# Side-chain replacements in a minibinder against a Runella thioesterase

A surface built mostly from loops, with aromatic rings lying among charged and polar groups, poses a mixed chemical problem: a binder must cover the nonpolar parts without leaving buried polar groups unpaired. The site considered here, on a thioesterase from Runella, was such a surface.

Target sequence (possibly a single domain of the enzyme): MEIVKDLIKDYPSYVEIPVQWGDMDAMQHVNNTVYLRYMESSRIRFFSDILRIGFAPDGVGAILAEIRCKYKFPLTYPDTVIVTSRIIPESWDEFSVQIQHLVVSKTYERVAAEGVARIVFYDYLNKQKAAIPDAIKTRLLMP

Starting design, a helical minibinder of 66 residues: QVFDYTEEEWKYVAALYMLSERGGEAGKEAKRRFIEDNGLSEAEFRAAVDQAFETVDPFEVLYEFN

A model of the two together, with the target as the first chain:
Amino acid sequence: MEIVKDLIKDYPSYVEIPVQWGDMDAMQHVNNTVYLRYMESSRIRFFSDILRIGFAPDGVGAILAEIRCKYKFPLTYPDTVIVTSRIIPESWDEFSVQIQHLVVSKTYERVAAEGVARIVFYDYLNKQKAAIPDAIKTRLLMP
Amino acid sequence: QVFDYTEEEWKYVAALYMLSERGGEAGKEAKRRFIEDNGLSEAEFRAAVDQAFETVDPFEVLYEFN
Repeated sequence: MEIVKDLIKDYPSYVEIPVQWGDMDAMQHVNNTVYLRYMESSRIRFFSDILRIGFAPDGVGAILAEIRCKYKFPLTYPDTVIVTSRIIPESWDEFSVQIQHLVVSKTYERVAAEGVARIVFYDYLNKQKAAIPDAIKTRLLMP
Repeated sequence: QVFDYTEEEWKYVAALYMLSERGGEAGKEAKRRFIEDNGLSEAEFRAAVDQAFETVDPFEVLYEFN
């Protein structure tokens, strides 16, 4: 059994991203800001596939209000990362939800970073916060 | 804990793992010798690696071996 599968078993959504040579900086490991890009890619997949949120600014969408990242293990080229997304249980209120991310190194079979994103739902047409749509709430409760 | 190593010995175990997983033939040979010299199973070596990363900072280990 693959150790990576066990690390991500509680996450309904993930993407695999090849680490690019250019993701590293002069310190010869992946720059800290790039981890946020990896998490963003996972979150976009999660919105599309699980929450069924569109990406055009012509209705209710999601805005990143805050992101926190804890760096646990350096990433280097070559590698592939598995980047996960899930809702943090009971984190949601009328307008917002928190999403947990892992960034997992396939080469080292270890969690390289943990992230928490706060997402606020926004009505782009009326330019104000939006209550989480019922259809999205239903999908938020699905395993 | 399987081992009562010094901080420097834990750094060595961490570095050994990182080098061996990056794919170099020298790193893999060094891992094999360490396992044999210490009479370890693969599971015992993995436990030592887990302990190493609980004890040392992998960012410091990477910096020191670059």

All structures and outcomes below were computed predictions, with nothing measured in a laboratory. Each step made one replacement in the incumbent, meaning the best design up to that point.

## 1. D50Y

Tyrosine replaced D50 in helix 3 of the binder. The starting design could not be placed reliably on the target, so the aspartate had no assignable partners. The replacement was predicted to weaken binding and was dropped. Placement remained uncertain, leaving no contacts to explain the result.

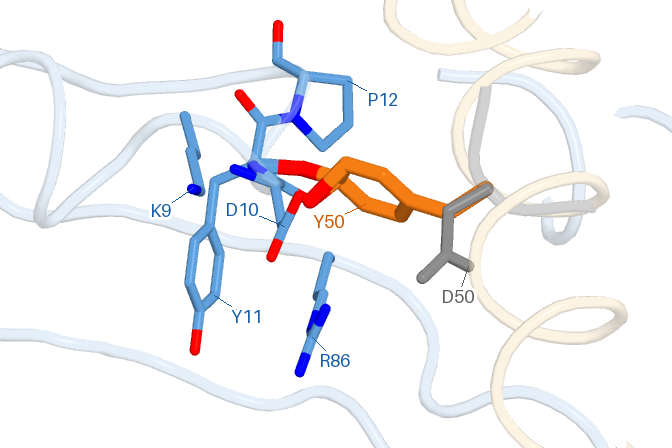
D50Y near target K9, D10, Y11, P12 and R86, with the old binder laid onto the new pose (old side chain gray, new one orange, target residues blue). Dashes in these pictures mark polar contacts in a single prediction; a bond that most other predictions lack is treated as absent in the text.

## 2. P58V

P58, in helix 4, likewise had no defined contacts when it was changed to valine. The modelled interface deteriorated, and the starting design remained the incumbent. Valine lacks the ring that restrains proline's backbone, but without a dependable pose the cause could not be established.

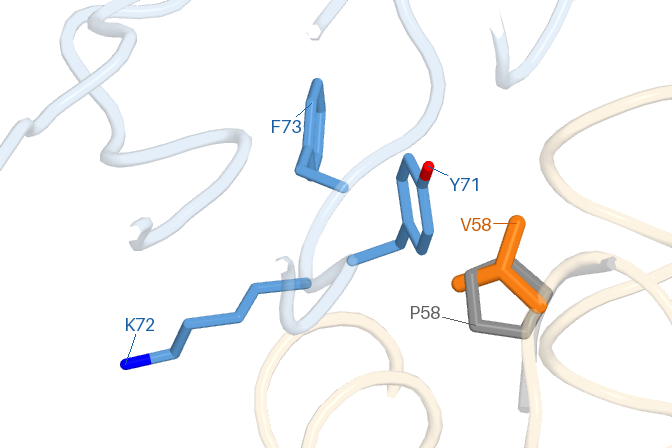
P58V beside target Y71, K72 and F73, with the old binder superimposed on the new pose.

## 3. E21I

In helix 1, isoleucine took the place of E21, whose partners were also unknown. Binding was predicted to strengthen, and the variant became the incumbent. The binder now adopted a defined position, with I21 against target Y108. A nonpolar side chain probably suited this aromatic neighbor better than a carboxylate, which might also have been repelled by target E109.

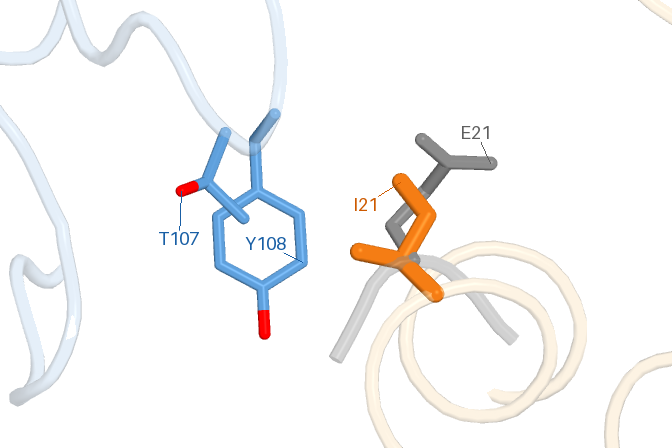
E21I shown with target T107 and Y108.

## 4. R22S

The adjacent R22 was shortened to serine. The arginine had donated hydrogen bonds to the target backbone at T76 and P78 and to the side chains of T76 and Y108, while resting against P78 and Y108. The modelled interface deteriorated, so arginine stayed. The variant could no longer be positioned with confidence, plausibly because serine was too short to reach these loop residues.

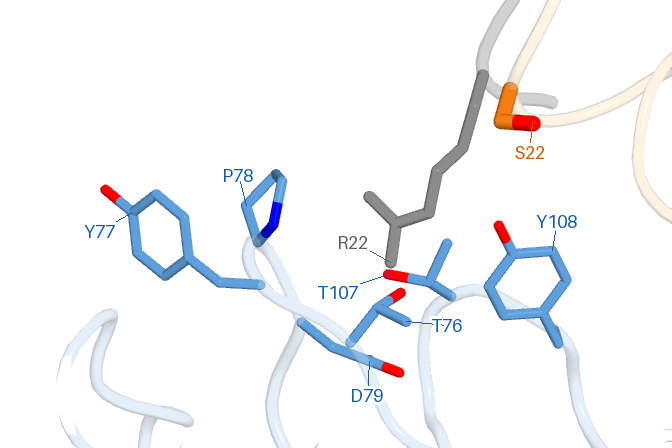
R22S among target T76, Y77, P78, D79, T107 and Y108.

## 5. Y17N

Y17 of helix 1, which lay against target Y108 and hydrogen-bonded to its backbone, became asparagine. This was predicted to weaken binding and was not kept. N17 only grazed Y108. Although an amide can form hydrogen bonds, it apparently lacked the reach and broad surface that let tyrosine bond and pack at once.

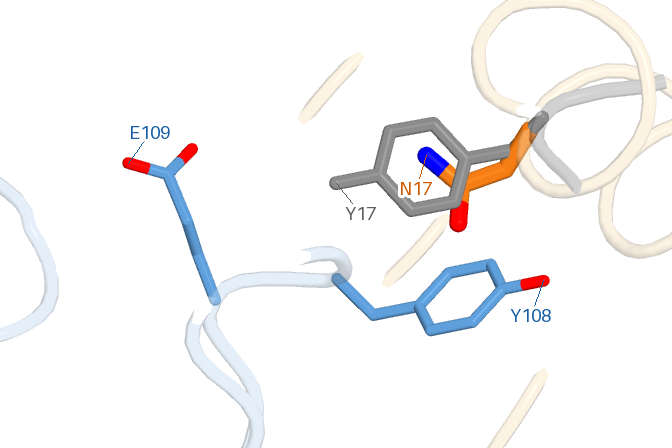
Y17N next to target Y108 and E109.

## 6. D50K

Lysine replaced D50, which in the incumbent formed a salt bridge from helix 3 to target R110. The modelled interface deteriorated sharply, and the aspartate was retained. No reliable pose survived. Reversing the charge would both remove the salt bridge and bring a cation toward R110, a likely explanation for so large a loss.

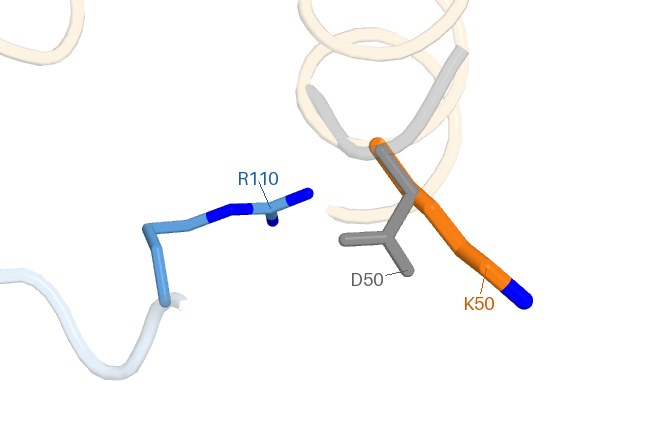
D50K shown with target R110.

## 7. P58D

P58, now seated against target F73 and P74, was exchanged for aspartate. Predicted binding weakened, leaving the incumbent in place. The variant's position on the target was uncertain. A carboxylate is costly to strip of water and was probably a poor partner for these nonpolar rings.

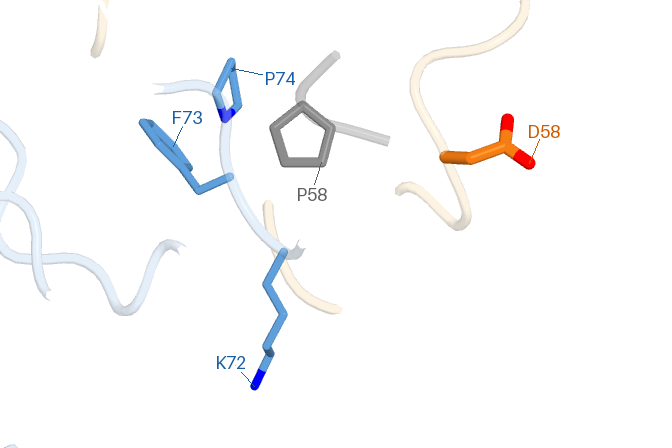
P58D near target K72, F73 and P74, with the variant laid onto the earlier design's pose.

## 8. P58T

Threonine was tried in place of the same proline, which contacted target F73 and P74. The modelled interface deteriorated, and P58 was kept. Again the binder lacked a trustworthy pose. Since nonpolar valine, charged aspartate and polar threonine had all fared worse, charge alone seemed an insufficient explanation; proline's ring shape or its backbone restraint may have mattered.

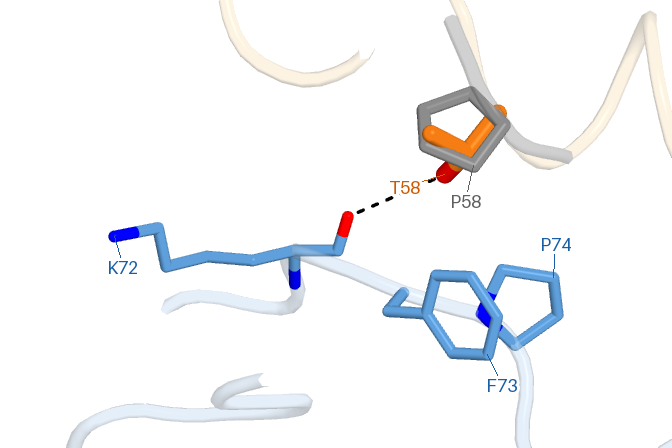
P58T beside target K72, F73 and P74.

## 9. I21R

I21, whose contact was with target Y108, became arginine. The replacement was predicted to strengthen binding and was carried forward. R21 lay along target T107, Y108 and E109, hydrogen-bonded to the T107 backbone and formed a salt bridge with E109. Its long stem apparently preserved nonpolar packing while its charged tip found polar partners. These gains seemed to outweigh a loss nearby, where binder R22 gave up its hydrogen bonds to target T76 and P78.

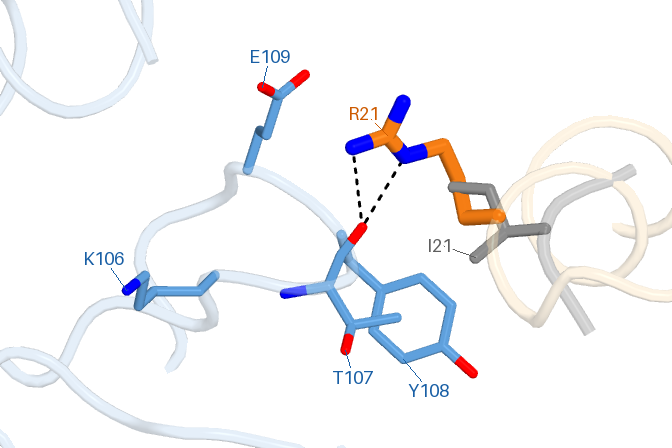
I21R alongside target K106, T107, Y108 and E109.

## 10. T55I

T55 in helix 3, which made no persistent contact with the target, was changed to isoleucine. Predicted binding was essentially unchanged, and the incumbent kept threonine. I55 did not engage the target either, which probably explained the indifference. Binder R22 gained packing against target Y108, without evident benefit.

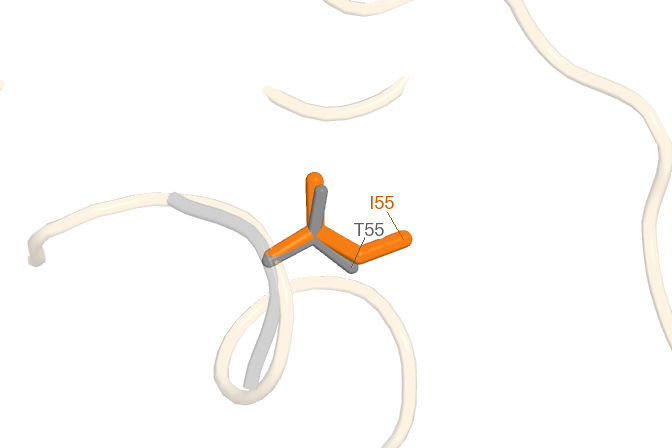
T55I, with no target residue close enough to be drawn.

## 11. M18I

Isoleucine replaced M18, a helix 1 residue touching both F73 and Y108 of the target. The modelled interface deteriorated, and the variant was set aside. I18 reached Y108 but not F73, and binder L62 lost its contact with target H29. The shorter, branched side chain seemed unable to span the aromatic rings as flexible methionine had.

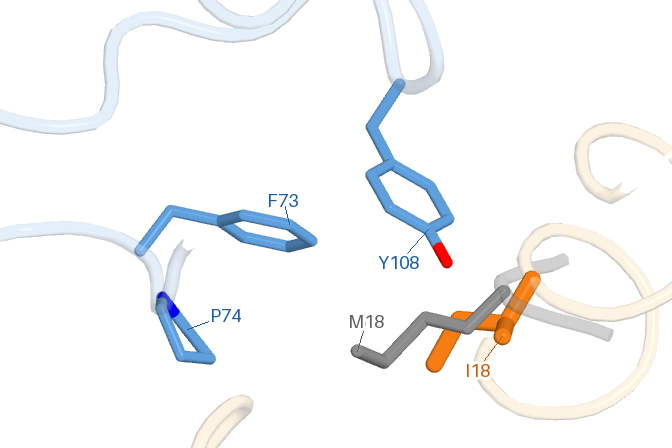
M18I with target F73, P74 and Y108.

## 12. F65V

F65, in helix 4 near the binder's C terminus, had no lasting target contact and was reduced to valine. The modelled interface improved, making this variant the incumbent. V65 was no more engaged with the target than the phenylalanine had been, so the contacts did not explain the gain.

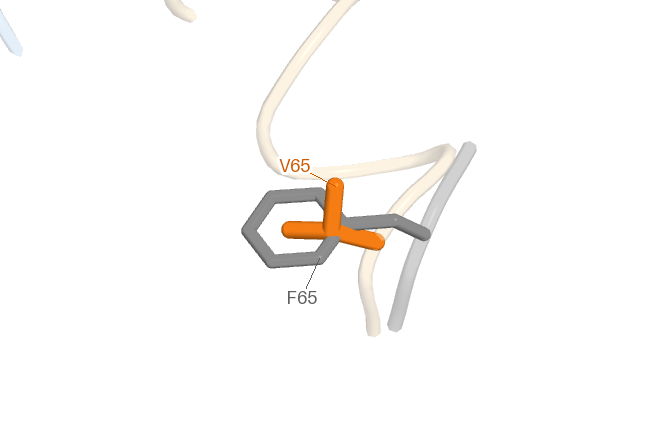
F65V, with no target residue near enough to appear.

## 13. M18L

M18, still bridging target F73 and Y108, was next changed to leucine. Binding was predicted to weaken, and methionine stayed. Like isoleucine, leucine held on to Y108 and lost F73. The shared pattern suggested that hydrophobicity alone was not enough here and that a long, unbranched side chain fitted better.

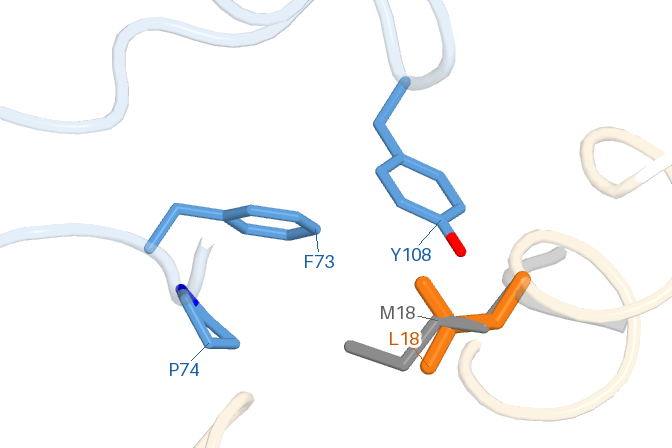
M18L near target F73, P74 and Y108.

## 14. R21K

Lysine was substituted for R21, which packed along target T107, Y108 and E109, bonded to the T107 backbone and paired with the charge of E109. The modelled interface held about level, and arginine remained in the incumbent. K21 kept the salt bridge and the packing with T107 and Y108. It lacked the backbone hydrogen bond and the packing with E109, and binder R22 lost its hydrogen bond to target Y108. A positive charge on a long stem thus appeared to be the main requirement.

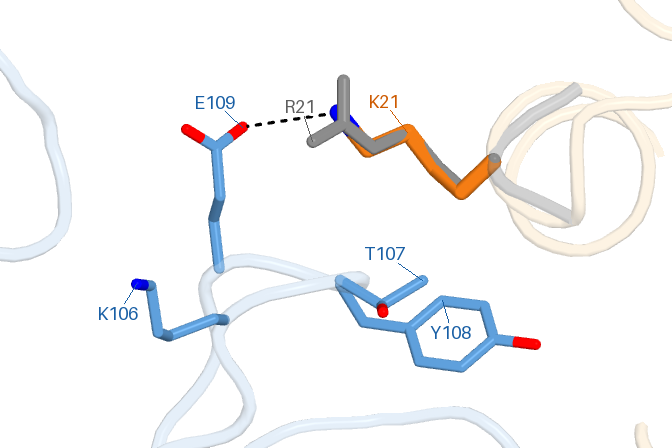
R21K beside target K106, T107, Y108 and E109.

## 15. P58D

Aspartate again replaced P58, this time in a binder carrying R21 and V65, where the proline still rested on target F73 and P74. The replacement was predicted to weaken binding greatly and was rejected. As before, the pose became unreliable. The intervening gains evidently could not compensate for trading a rigid, nonpolar ring for a charge at this position.

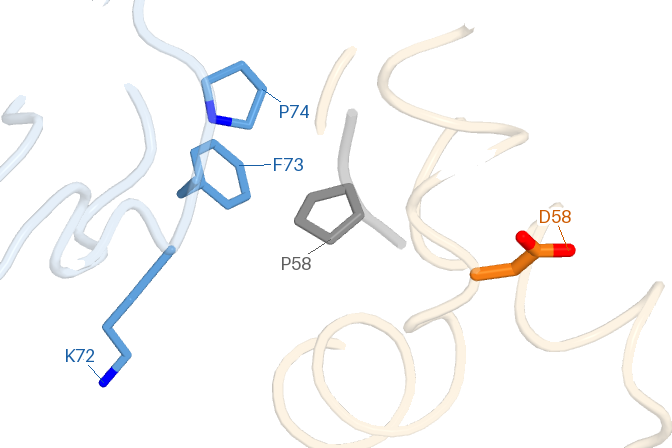
P58D with target K72, F73 and P74, the variant superimposed on the earlier design's pose.

## 16. F59W

F59 of helix 4, in contact with target H29, F73 and P74, was enlarged to tryptophan. The modelled interface improved, and the variant took over as incumbent. W59 retained those partners and extended to target Y71 and K72. The larger indole ring probably covered surface that phenylalanine had left open.

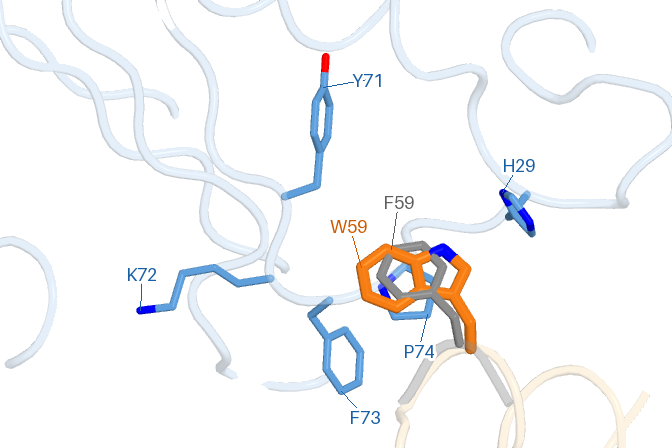
F59W among target H29, Y71, K72, F73 and P74.

## 17. L62H

Histidine replaced L62, which sat a turn farther along helix 4 against target H29, P74 and T76. The modelled interface deteriorated severely, and leucine was retained. H62 made no consistent contact with the target, although binder R22 regained a hydrogen bond to target T76. A flat, polar imidazole apparently could not reproduce the aliphatic packing of leucine.

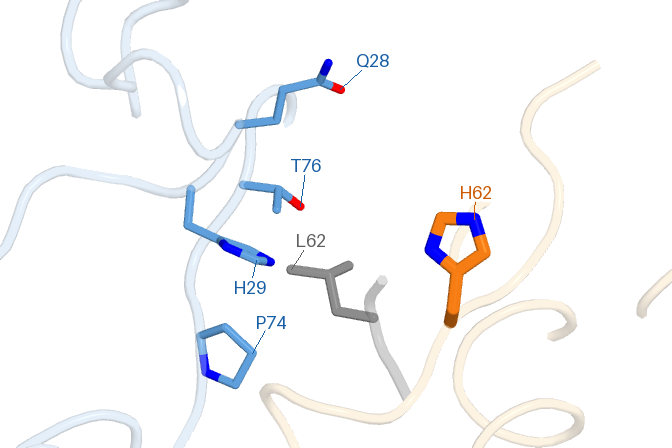
L62H near target Q28, H29, P74 and T76.

## The final design and what the predictions favored

The best design was the incumbent from step 16, which differed from the start by E21R+F59W+F65V. Together, these replacements were predicted to strengthen binding greatly, and the interface was modelled with confidence.

Final sequence: QVFDYTEEEWKYVAALYMLSRRGGEAGKEAKRRFIEDNGLSEAEFRAAVDQAFETVDPWEVLYEVN

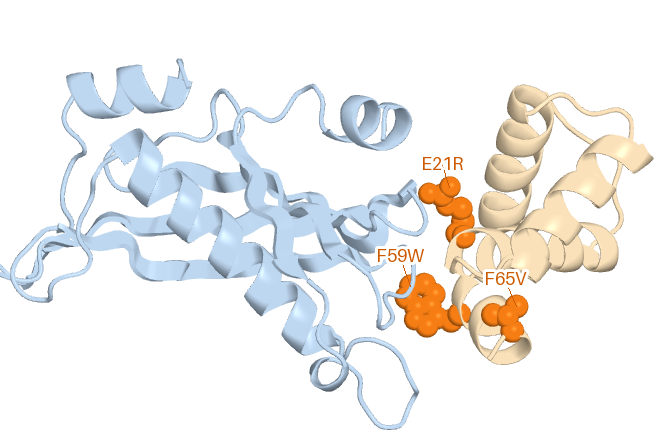
The whole final complex, with the target pale blue, the binder pale orange and the side chains that differ from the start as orange spheres.

In helix 1, the predictions favored long or aromatic side chains gathered around target Y108. Tyrosine at binder position 17 combined packing with a backbone hydrogen bond, methionine at 18 reached across to target F73, and arginine at 22 hydrogen-bonded to Y108. Position 21 did best with arginine or lysine, paired with target E109.

In helix 3, the predictions favored aspartate at 50, opposite target R110. Binder F53 lay against target F73 and R110, while binder R46 touched target I3 and formed a salt bridge and backbone hydrogen bond with E109, despite sitting close to the like charge of R110. Neither position 46 nor 53 was varied, so their preferences remained untested.

In helix 4, the predictions favored largely nonpolar packing around target P74, with proline at binder position 58, tryptophan at 59 and leucine at 62. Valine was preferred to phenylalanine at 65 for no visible reason. The changes to avoid, as modelled, were short polar residues at 17 and 22, branched aliphatic residues at 18, lysine or tyrosine at 50, any of the tested substitutes for proline at 58, and histidine at 62.